# Side-chain replacements in a minibinder against a DUF1311 domain-containing protein

The target was a DUF1311 domain-containing protein.

Target sequence: MRAYILTIALALSTSSSFAVSTCDSMPTKNQRMDCWSNLIGDYQREAEEYAFAVQESKKVPANVKHAVEEKHQAISNDANARCRKDELGYPENTCYIQQIQMFKDFTYKQTSKFGVPDKRLN

Starting minibinder sequence: SAEEHFKELERMKEEQAAKLTPKEREEFLKEFDEMLKEARESVKAAEGNPKLQRILFFIYRIKAKQLVPKAMIQRRFDAEDQ

In silico complex, binder last:
């Protein structure tokens, strides 16, 4: 009797978050540069859109609007305080994106009870 | 106010421009100034409509913020090649 050990490891696939980090696997320098520029630009736009939705809401209290705006303005300082820096002194791209996502998480926690649409994944 | 919003956009331009080499700065300023010219014309065309002007400033703040990381990423890749 032959022992046949066929380990079928059904490892569930990684999340789409690895697709976000694939900019560095692009074949040309210009493609990698454009990928990172577009990706960071998209996260910047999403943060602006969430902040705008909060400020335009008639249901969000003024003190909550102020807290969201303060957190929004703090993203750059938070990245500088928390992120590893590259050779030019800029926060690493993935960490900077993470600070933007933390702003979105904060905004959700502060404003969802007032009916502001959840914009964390857009 | 409209002028306060344009002062904010100009401050963003100056802050980023100060971080760039002269060659990078020239290209960045050209792109940013073209965007600012469009913003001033669009906001002026929306004179008397403060709701539309608020939406236009929201749009142009997004465009401005997208130009800033573009310039920083370009500089990082240029440095990597050297």

Every structure and binding outcome described here was predicted by computation, and none was measured.

## Candidate 1: F77L

Phe77, on the binder's third helix, nestled among the target's Lys29, Arg32, Met33 and Trp36. Replacing it with leucine was predicted to be damaging, and the starting design remained the running best. The candidate could not be placed reliably on the target, so its contacts were unknown. Leucine is hydrophobic too, but it probably covered this patch less well than a broad aromatic ring.

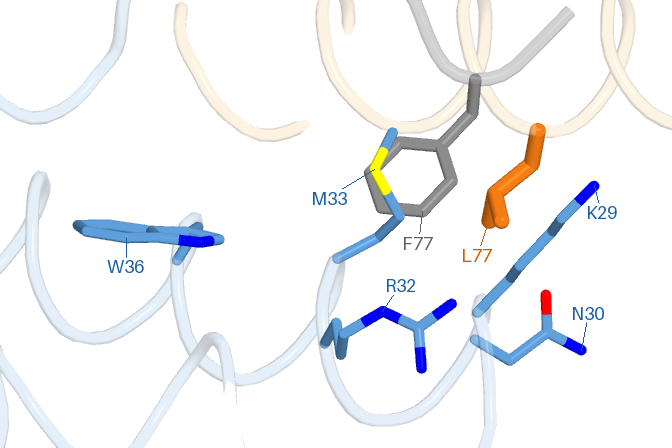
F77L is shown with the old side chain in gray, the new one in orange, and target residues Lys29, Asn30, Arg32, Met33 and Trp36 in blue. Throughout, dashed lines are the polar contacts of just the one model drawn; some don't hold up in repeat predictions, and the text doesn't count them.

## Candidate 2: F58K

Earlier in the same helix, lysine replaced Phe58, which lay against the target's Glu48, Glu49 and Phe52. The prediction was that this would be damaging, and it was not kept. No dependable bound arrangement emerged. Although lysine might seem a good partner for the glutamates, any attraction apparently failed to make up for the ring's packing.

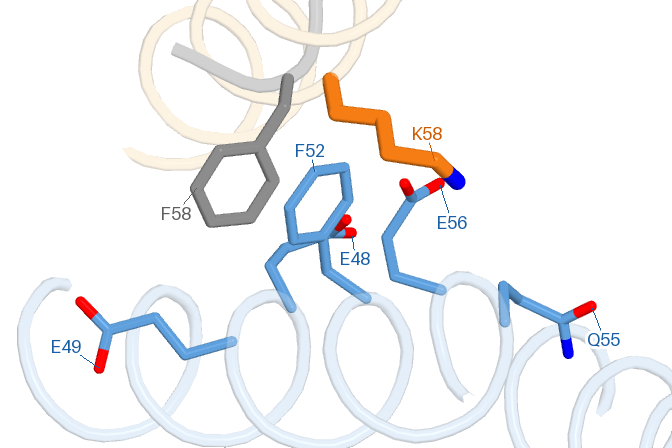
F58K is laid onto the earlier design's pose, beside target residues Glu48, Glu49, Phe52, Gln55 and Glu56.

## Candidate 3: Q66E

Gln66, in the middle of the third helix, touched the target's Gly41 and hydrogen-bonded to its backbone. Glutamate in its place was predicted to be severely damaging and was dropped. The binding geometry became uncertain. Glutamate has nearly the shape of glutamine but cannot donate a hydrogen bond, which may have been what the target backbone required.

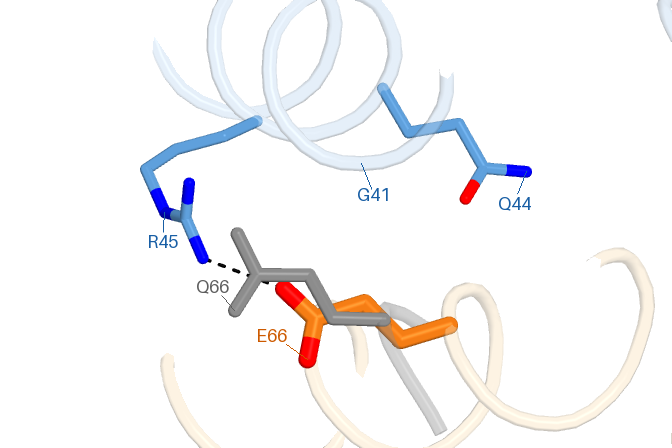
Q66E is shown with target residues Gly41, Gln44 and Arg45.

## Candidate 4: K19M

Lys19, on the binder's first helix, only grazed the target's Tyr90 and was changed to methionine. This replacement was predicted to be damaging, leaving the running best as it was. The candidate had no well-defined position on the target, and so faint an original contact did not readily explain the loss.

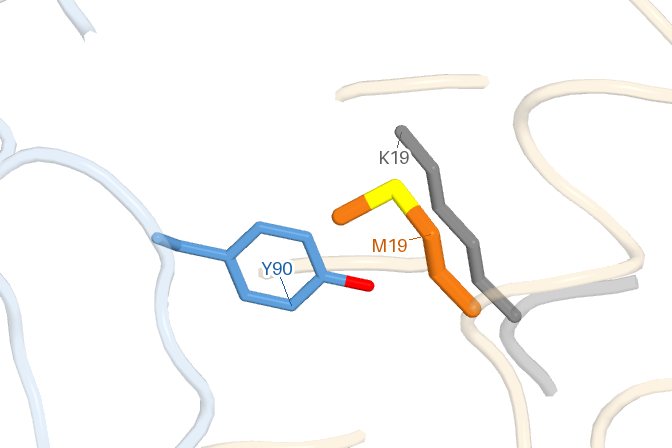
K19M is shown beside the target's Tyr90.

## Candidate 5: K19N

The same Lys19, at the fringe of the target's Tyr90, was next replaced with asparagine. The predicted effect was highly damaging, so lysine stayed. Again the complex could not be modelled with confidence. Both replacements removed a positive charge, and asparagine is also shorter and less suited to a helix than methionine, which might account for its larger penalty.

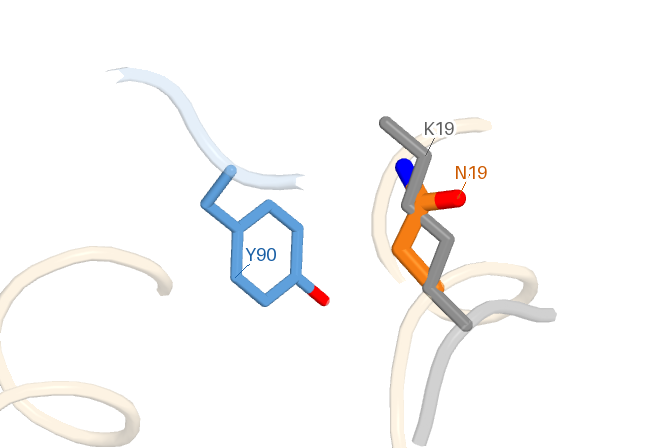
K19N is laid onto the earlier design's pose, near the target's Tyr90.

## Candidate 6: Q66L

Leucine was tried in place of the binder's Gln66, the hydrogen-bond partner of the target's Gly41 backbone. It was predicted to be very damaging and was discarded. No trustworthy contacts could be read from the model. With both an acidic and a hydrophobic replacement faring badly, the likeliest common cause was loss of the glutamine amide and its hydrogen bond.

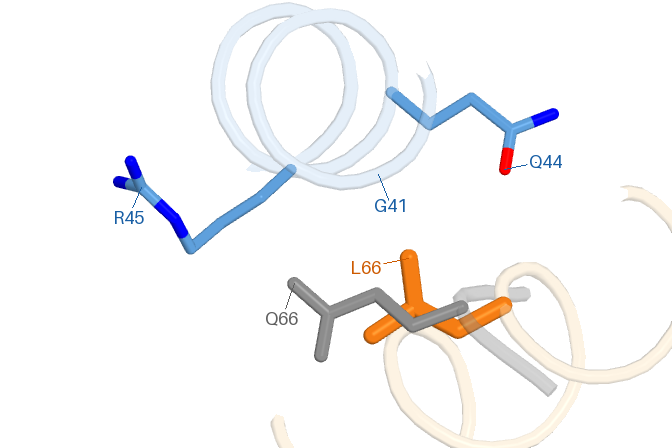
Q66L is shown with target residues Gly41, Gln44 and Arg45.

## Candidate 7: R54E

Arg54, early in the third helix, rested against the target's Glu56 and formed a salt bridge with it. Reversing its charge with glutamate was predicted to be strongly damaging, and the starting design was retained. The candidate found no convincing placement. The replacement presumably turned an attraction into a repulsion on an already acidic stretch of the target.

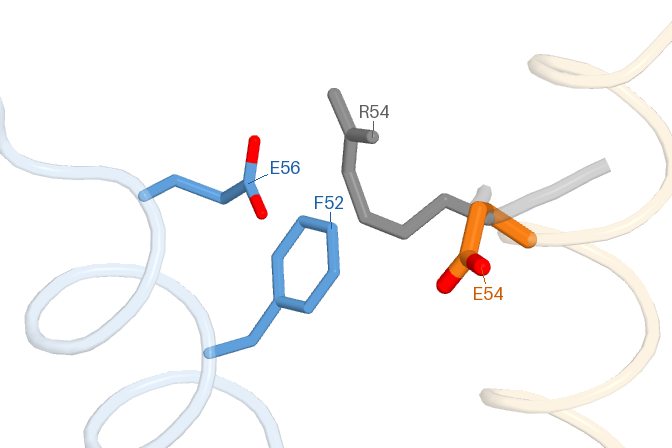
R54E is shown with target residues Phe52 and Glu56.

## Candidate 8: R76K

Lysine replaced Arg76, late in the third helix. The arginine had reached toward a target loop, forming a salt bridge with Asp86 and hydrogen bonds with the Pro91 backbone and nearby Asn93. The change was predicted to be highly advantageous, and this candidate became the running best.

Lys76 kept all of those interactions and also leaned against the target's Tyr90, while the binder's Ile73 lost contact with the target's Ser37. Lysine's compact charged tip may have fitted this polar site more easily, letting its hydrocarbon stem lie along the tyrosine ring.

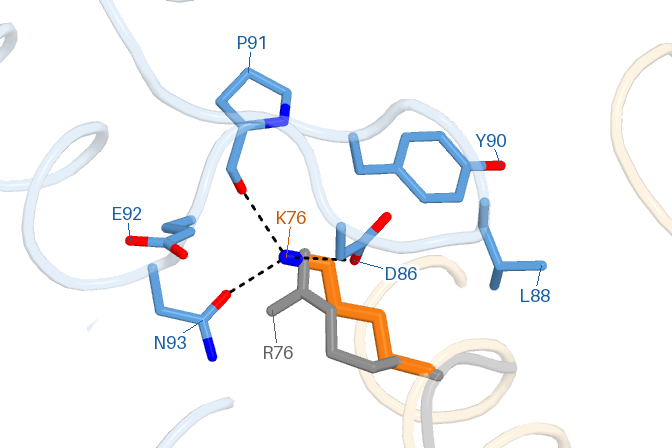
R76K is shown with target residues Asp86, Leu88, Tyr90, Pro91, Glu92 and Asn93.

## Candidate 9: R61H

With R76K carried forward, histidine replaced Arg61, a third-helix residue that lay against the target's Glu48 in a salt bridge. This was predicted to be severely damaging and was not adopted. How the candidate would sit on the target was unclear. Histidine is shorter and mostly uncharged at neutral pH, so it probably could not sustain the salt bridge.

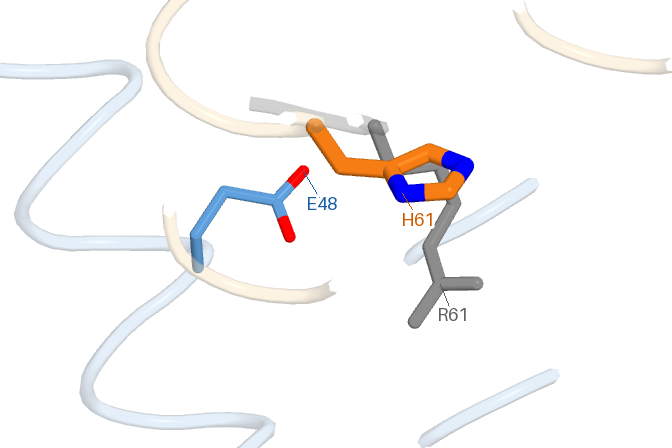
R61H is shown beside the target's Glu48.

## Candidate 10: F77D

Aspartate replaced the binder's Phe77, whose ring contacted the target's Lys29, Arg32, Met33 and Trp36. A very damaging effect was predicted, and phenylalanine was kept. The model offered no reliable complex. Together with F77L, this suggested that the patch called for a large nonpolar surface, and that a charge complementary to its lysine and arginine was no substitute.

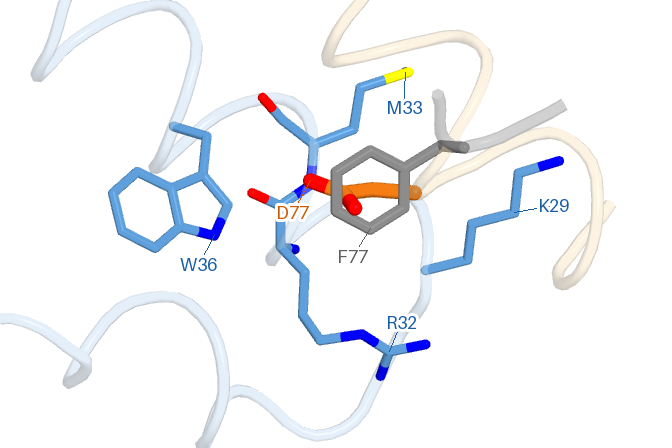
F77D is laid onto the earlier design's pose, with target residues Lys29, Arg32, Met33 and Trp36.

## Candidate 11: M72S

Met72, on the third helix, pressed against Tyr90 in the target's loop. Shortening it to serine was predicted to be highly damaging, so the running best stood. The bound arrangement was left unresolved. A small polar side chain probably could not reach the tyrosine, and serine may also have made the helix less stable.

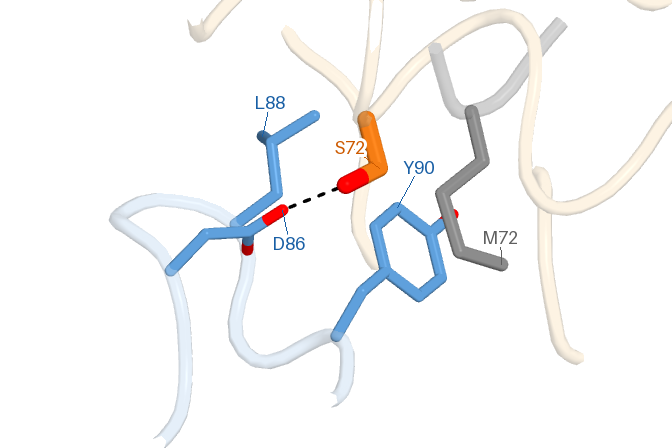
M72S is shown with target residues Asp86, Leu88 and Tyr90.

## Candidate 12: R11K

Arg11, on the first helix, had no consistent contact with the target. Lysine at this position was predicted to be advantageous, and R11K joined R76K in the running best.

Lys11 made no lasting contact either. Elsewhere, the target's Lys29 gained a backbone hydrogen bond with the binder's Phe77 and lost its salt bridge with the binder's Asp78. These remote shifts did not clearly explain the improvement.

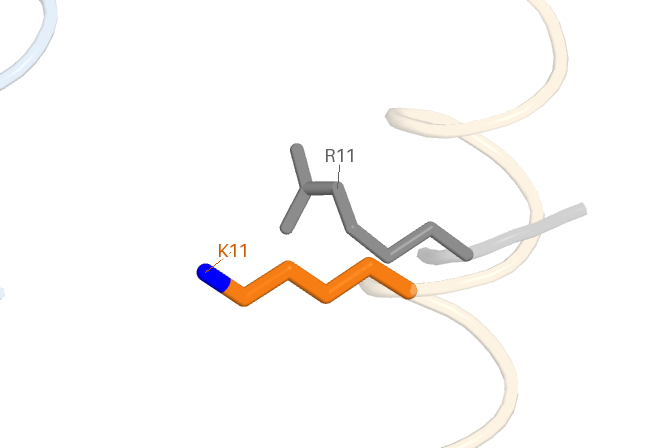
R11K is shown with no target residue close enough to be drawn.

## Candidate 13: F58M

Methionine was tried at the binder's Phe58, which touched the target's Glu48, Glu49 and Phe52. The replacement was predicted to be strongly damaging and was set aside.

Met58 still reached Glu49 and Phe52 but no longer Glu48, and the binder's Ile55 came into contact with Phe52. The binder's Lys19, Lys65 and Ile73 lost their packing against the target's Tyr90, Glu48 and Ile40, respectively. Since lysine had also fared poorly here, the rigid ring may have seated the helix in a way that flexible side chains could not.

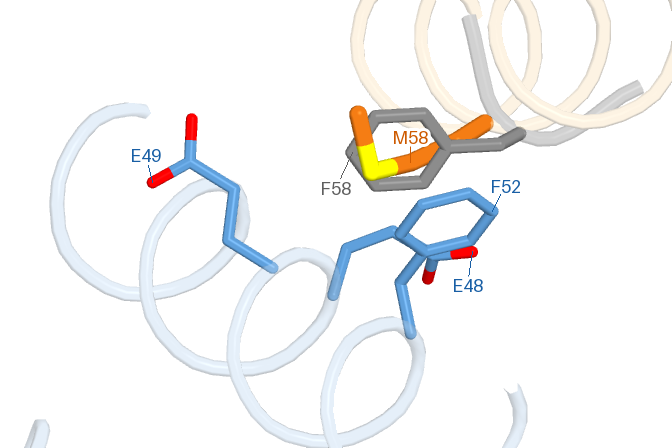
F58M is shown with target residues Glu48, Glu49 and Phe52.

## Candidate 14: P69I

Pro69 sat within the third helix, against the target's Ile40, and was exchanged for isoleucine. An advantageous effect was predicted, and P69I was carried forward with R11K and R76K.

Ile69 touched both Ile40 and Gln44 on the target. The binder's Asp78 regained its salt bridge with the target's Lys29, while the backbone hydrogen bond between Phe77 and that lysine disappeared. The binder's Lys65 also lost a hydrogen bond to the target's His72, and the binder's Ile73 no longer met Ile40. The gain may have come from wider packing, from removing a proline that strained the helix, or from both.

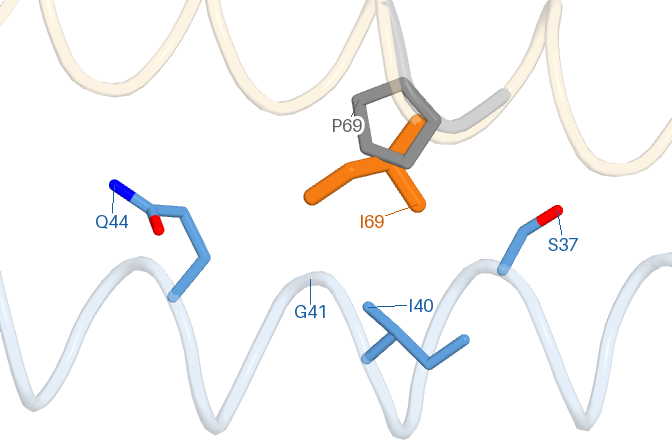
P69I is shown with target residues Ser37, Ile40, Gly41 and Gln44.

## Candidate 15: D33E

The binder's Asp33, on its second helix, made no persistent contact with the target. Glutamate was predicted to be tolerated, with essentially no change, and the running best kept aspartate. Glu33 likewise did not engage the target. Preserving the charge at a position outside the interface probably disturbed little.

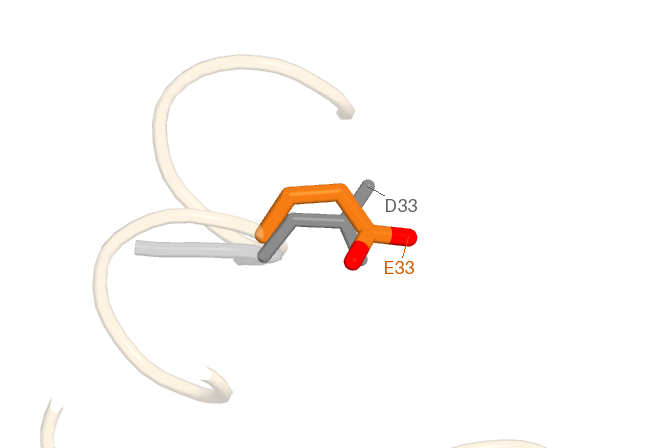
D33E is shown with no target residue near enough to be drawn.

## Candidate 16: D78N

Asp78, near the end of the third helix, formed a salt bridge with the target's Lys29. Its replacement by asparagine was predicted to be tolerated, but it offered no clear gain and was not taken up. Asn78 only brushed Lys29. The salt bridge appeared dispensable, perhaps because the binder's Asp81 also paired with that lysine.

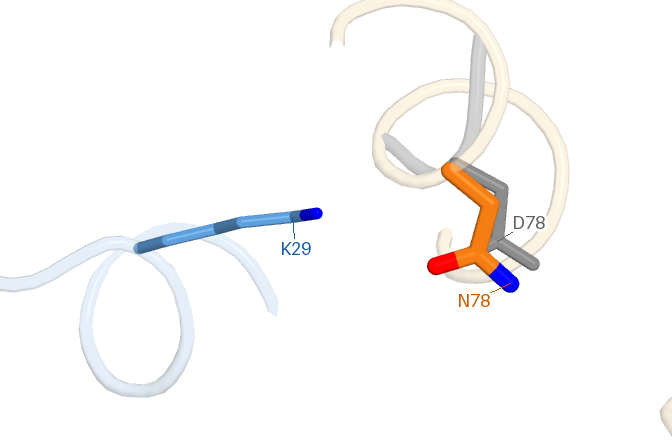
D78N is shown beside the target's Lys29.

## The design with R11K, P69I and R76K

The best design overall was candidate 14. Relative to the starting design, its three replacements together were predicted to be highly advantageous, and its interface was modelled with confidence.

Final sequence: SAEEHFKELEKMKEEQAAKLTPKEREEFLKEFDEMLKEARESVKAAEGNPKLQRILFFIYRIKAKQLVIKAMIQRKFDAEDQ

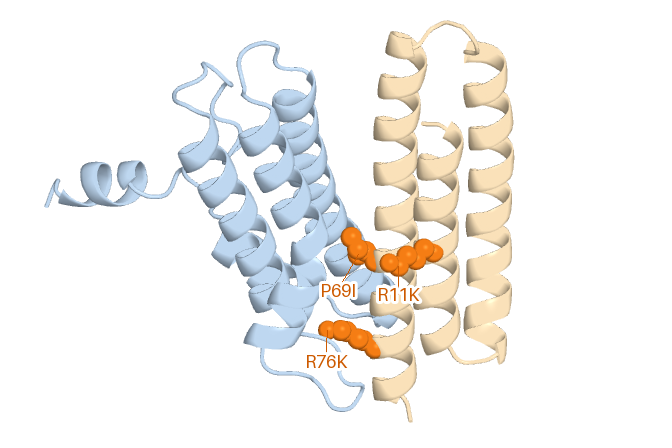
The whole final complex is shown with the target in pale blue, the binder in pale orange, and the side chains changed by R11K, P69I and R76K as orange spheres.

## What this target wanted from a binder

The predictions favored an interface carried almost entirely by the binder's third helix. Its early part met an acidic stretch of the target with long, positive side chains: Arg54 paired with the target's Glu56, and Arg61 and Lys65 with its Glu48. Among them, position 58 was best served by an aromatic ring against the target's Phe52. In the middle of the helix, the preferred residues were glutamine at 66, bonding to the target's Gly41 backbone, and isoleucine rather than proline at 69, over the target's Ile40 and Gln44.

Farther along, the predictions favored phenylalanine at 77, which shared the target's Met33 and Trp36 with the binder's Ile73. At the target's loop, they favored methionine at 72 against Tyr90, and lysine over arginine at 76 for the site formed by Asp86, Tyr90, Pro91 and Asn93. On the binder's first helix, lysines were preferred at 11 and 19, for reasons the contacts left unclear.

The changes to avoid, according to the predictions, were removing the rings at binder positions 58 and 77, giving up the positive side chains at 19, 54 and 61, replacing the amide at 66, and shrinking the side chain at 72. Conservative replacements at binder positions 33 and 78 were expected to make little difference.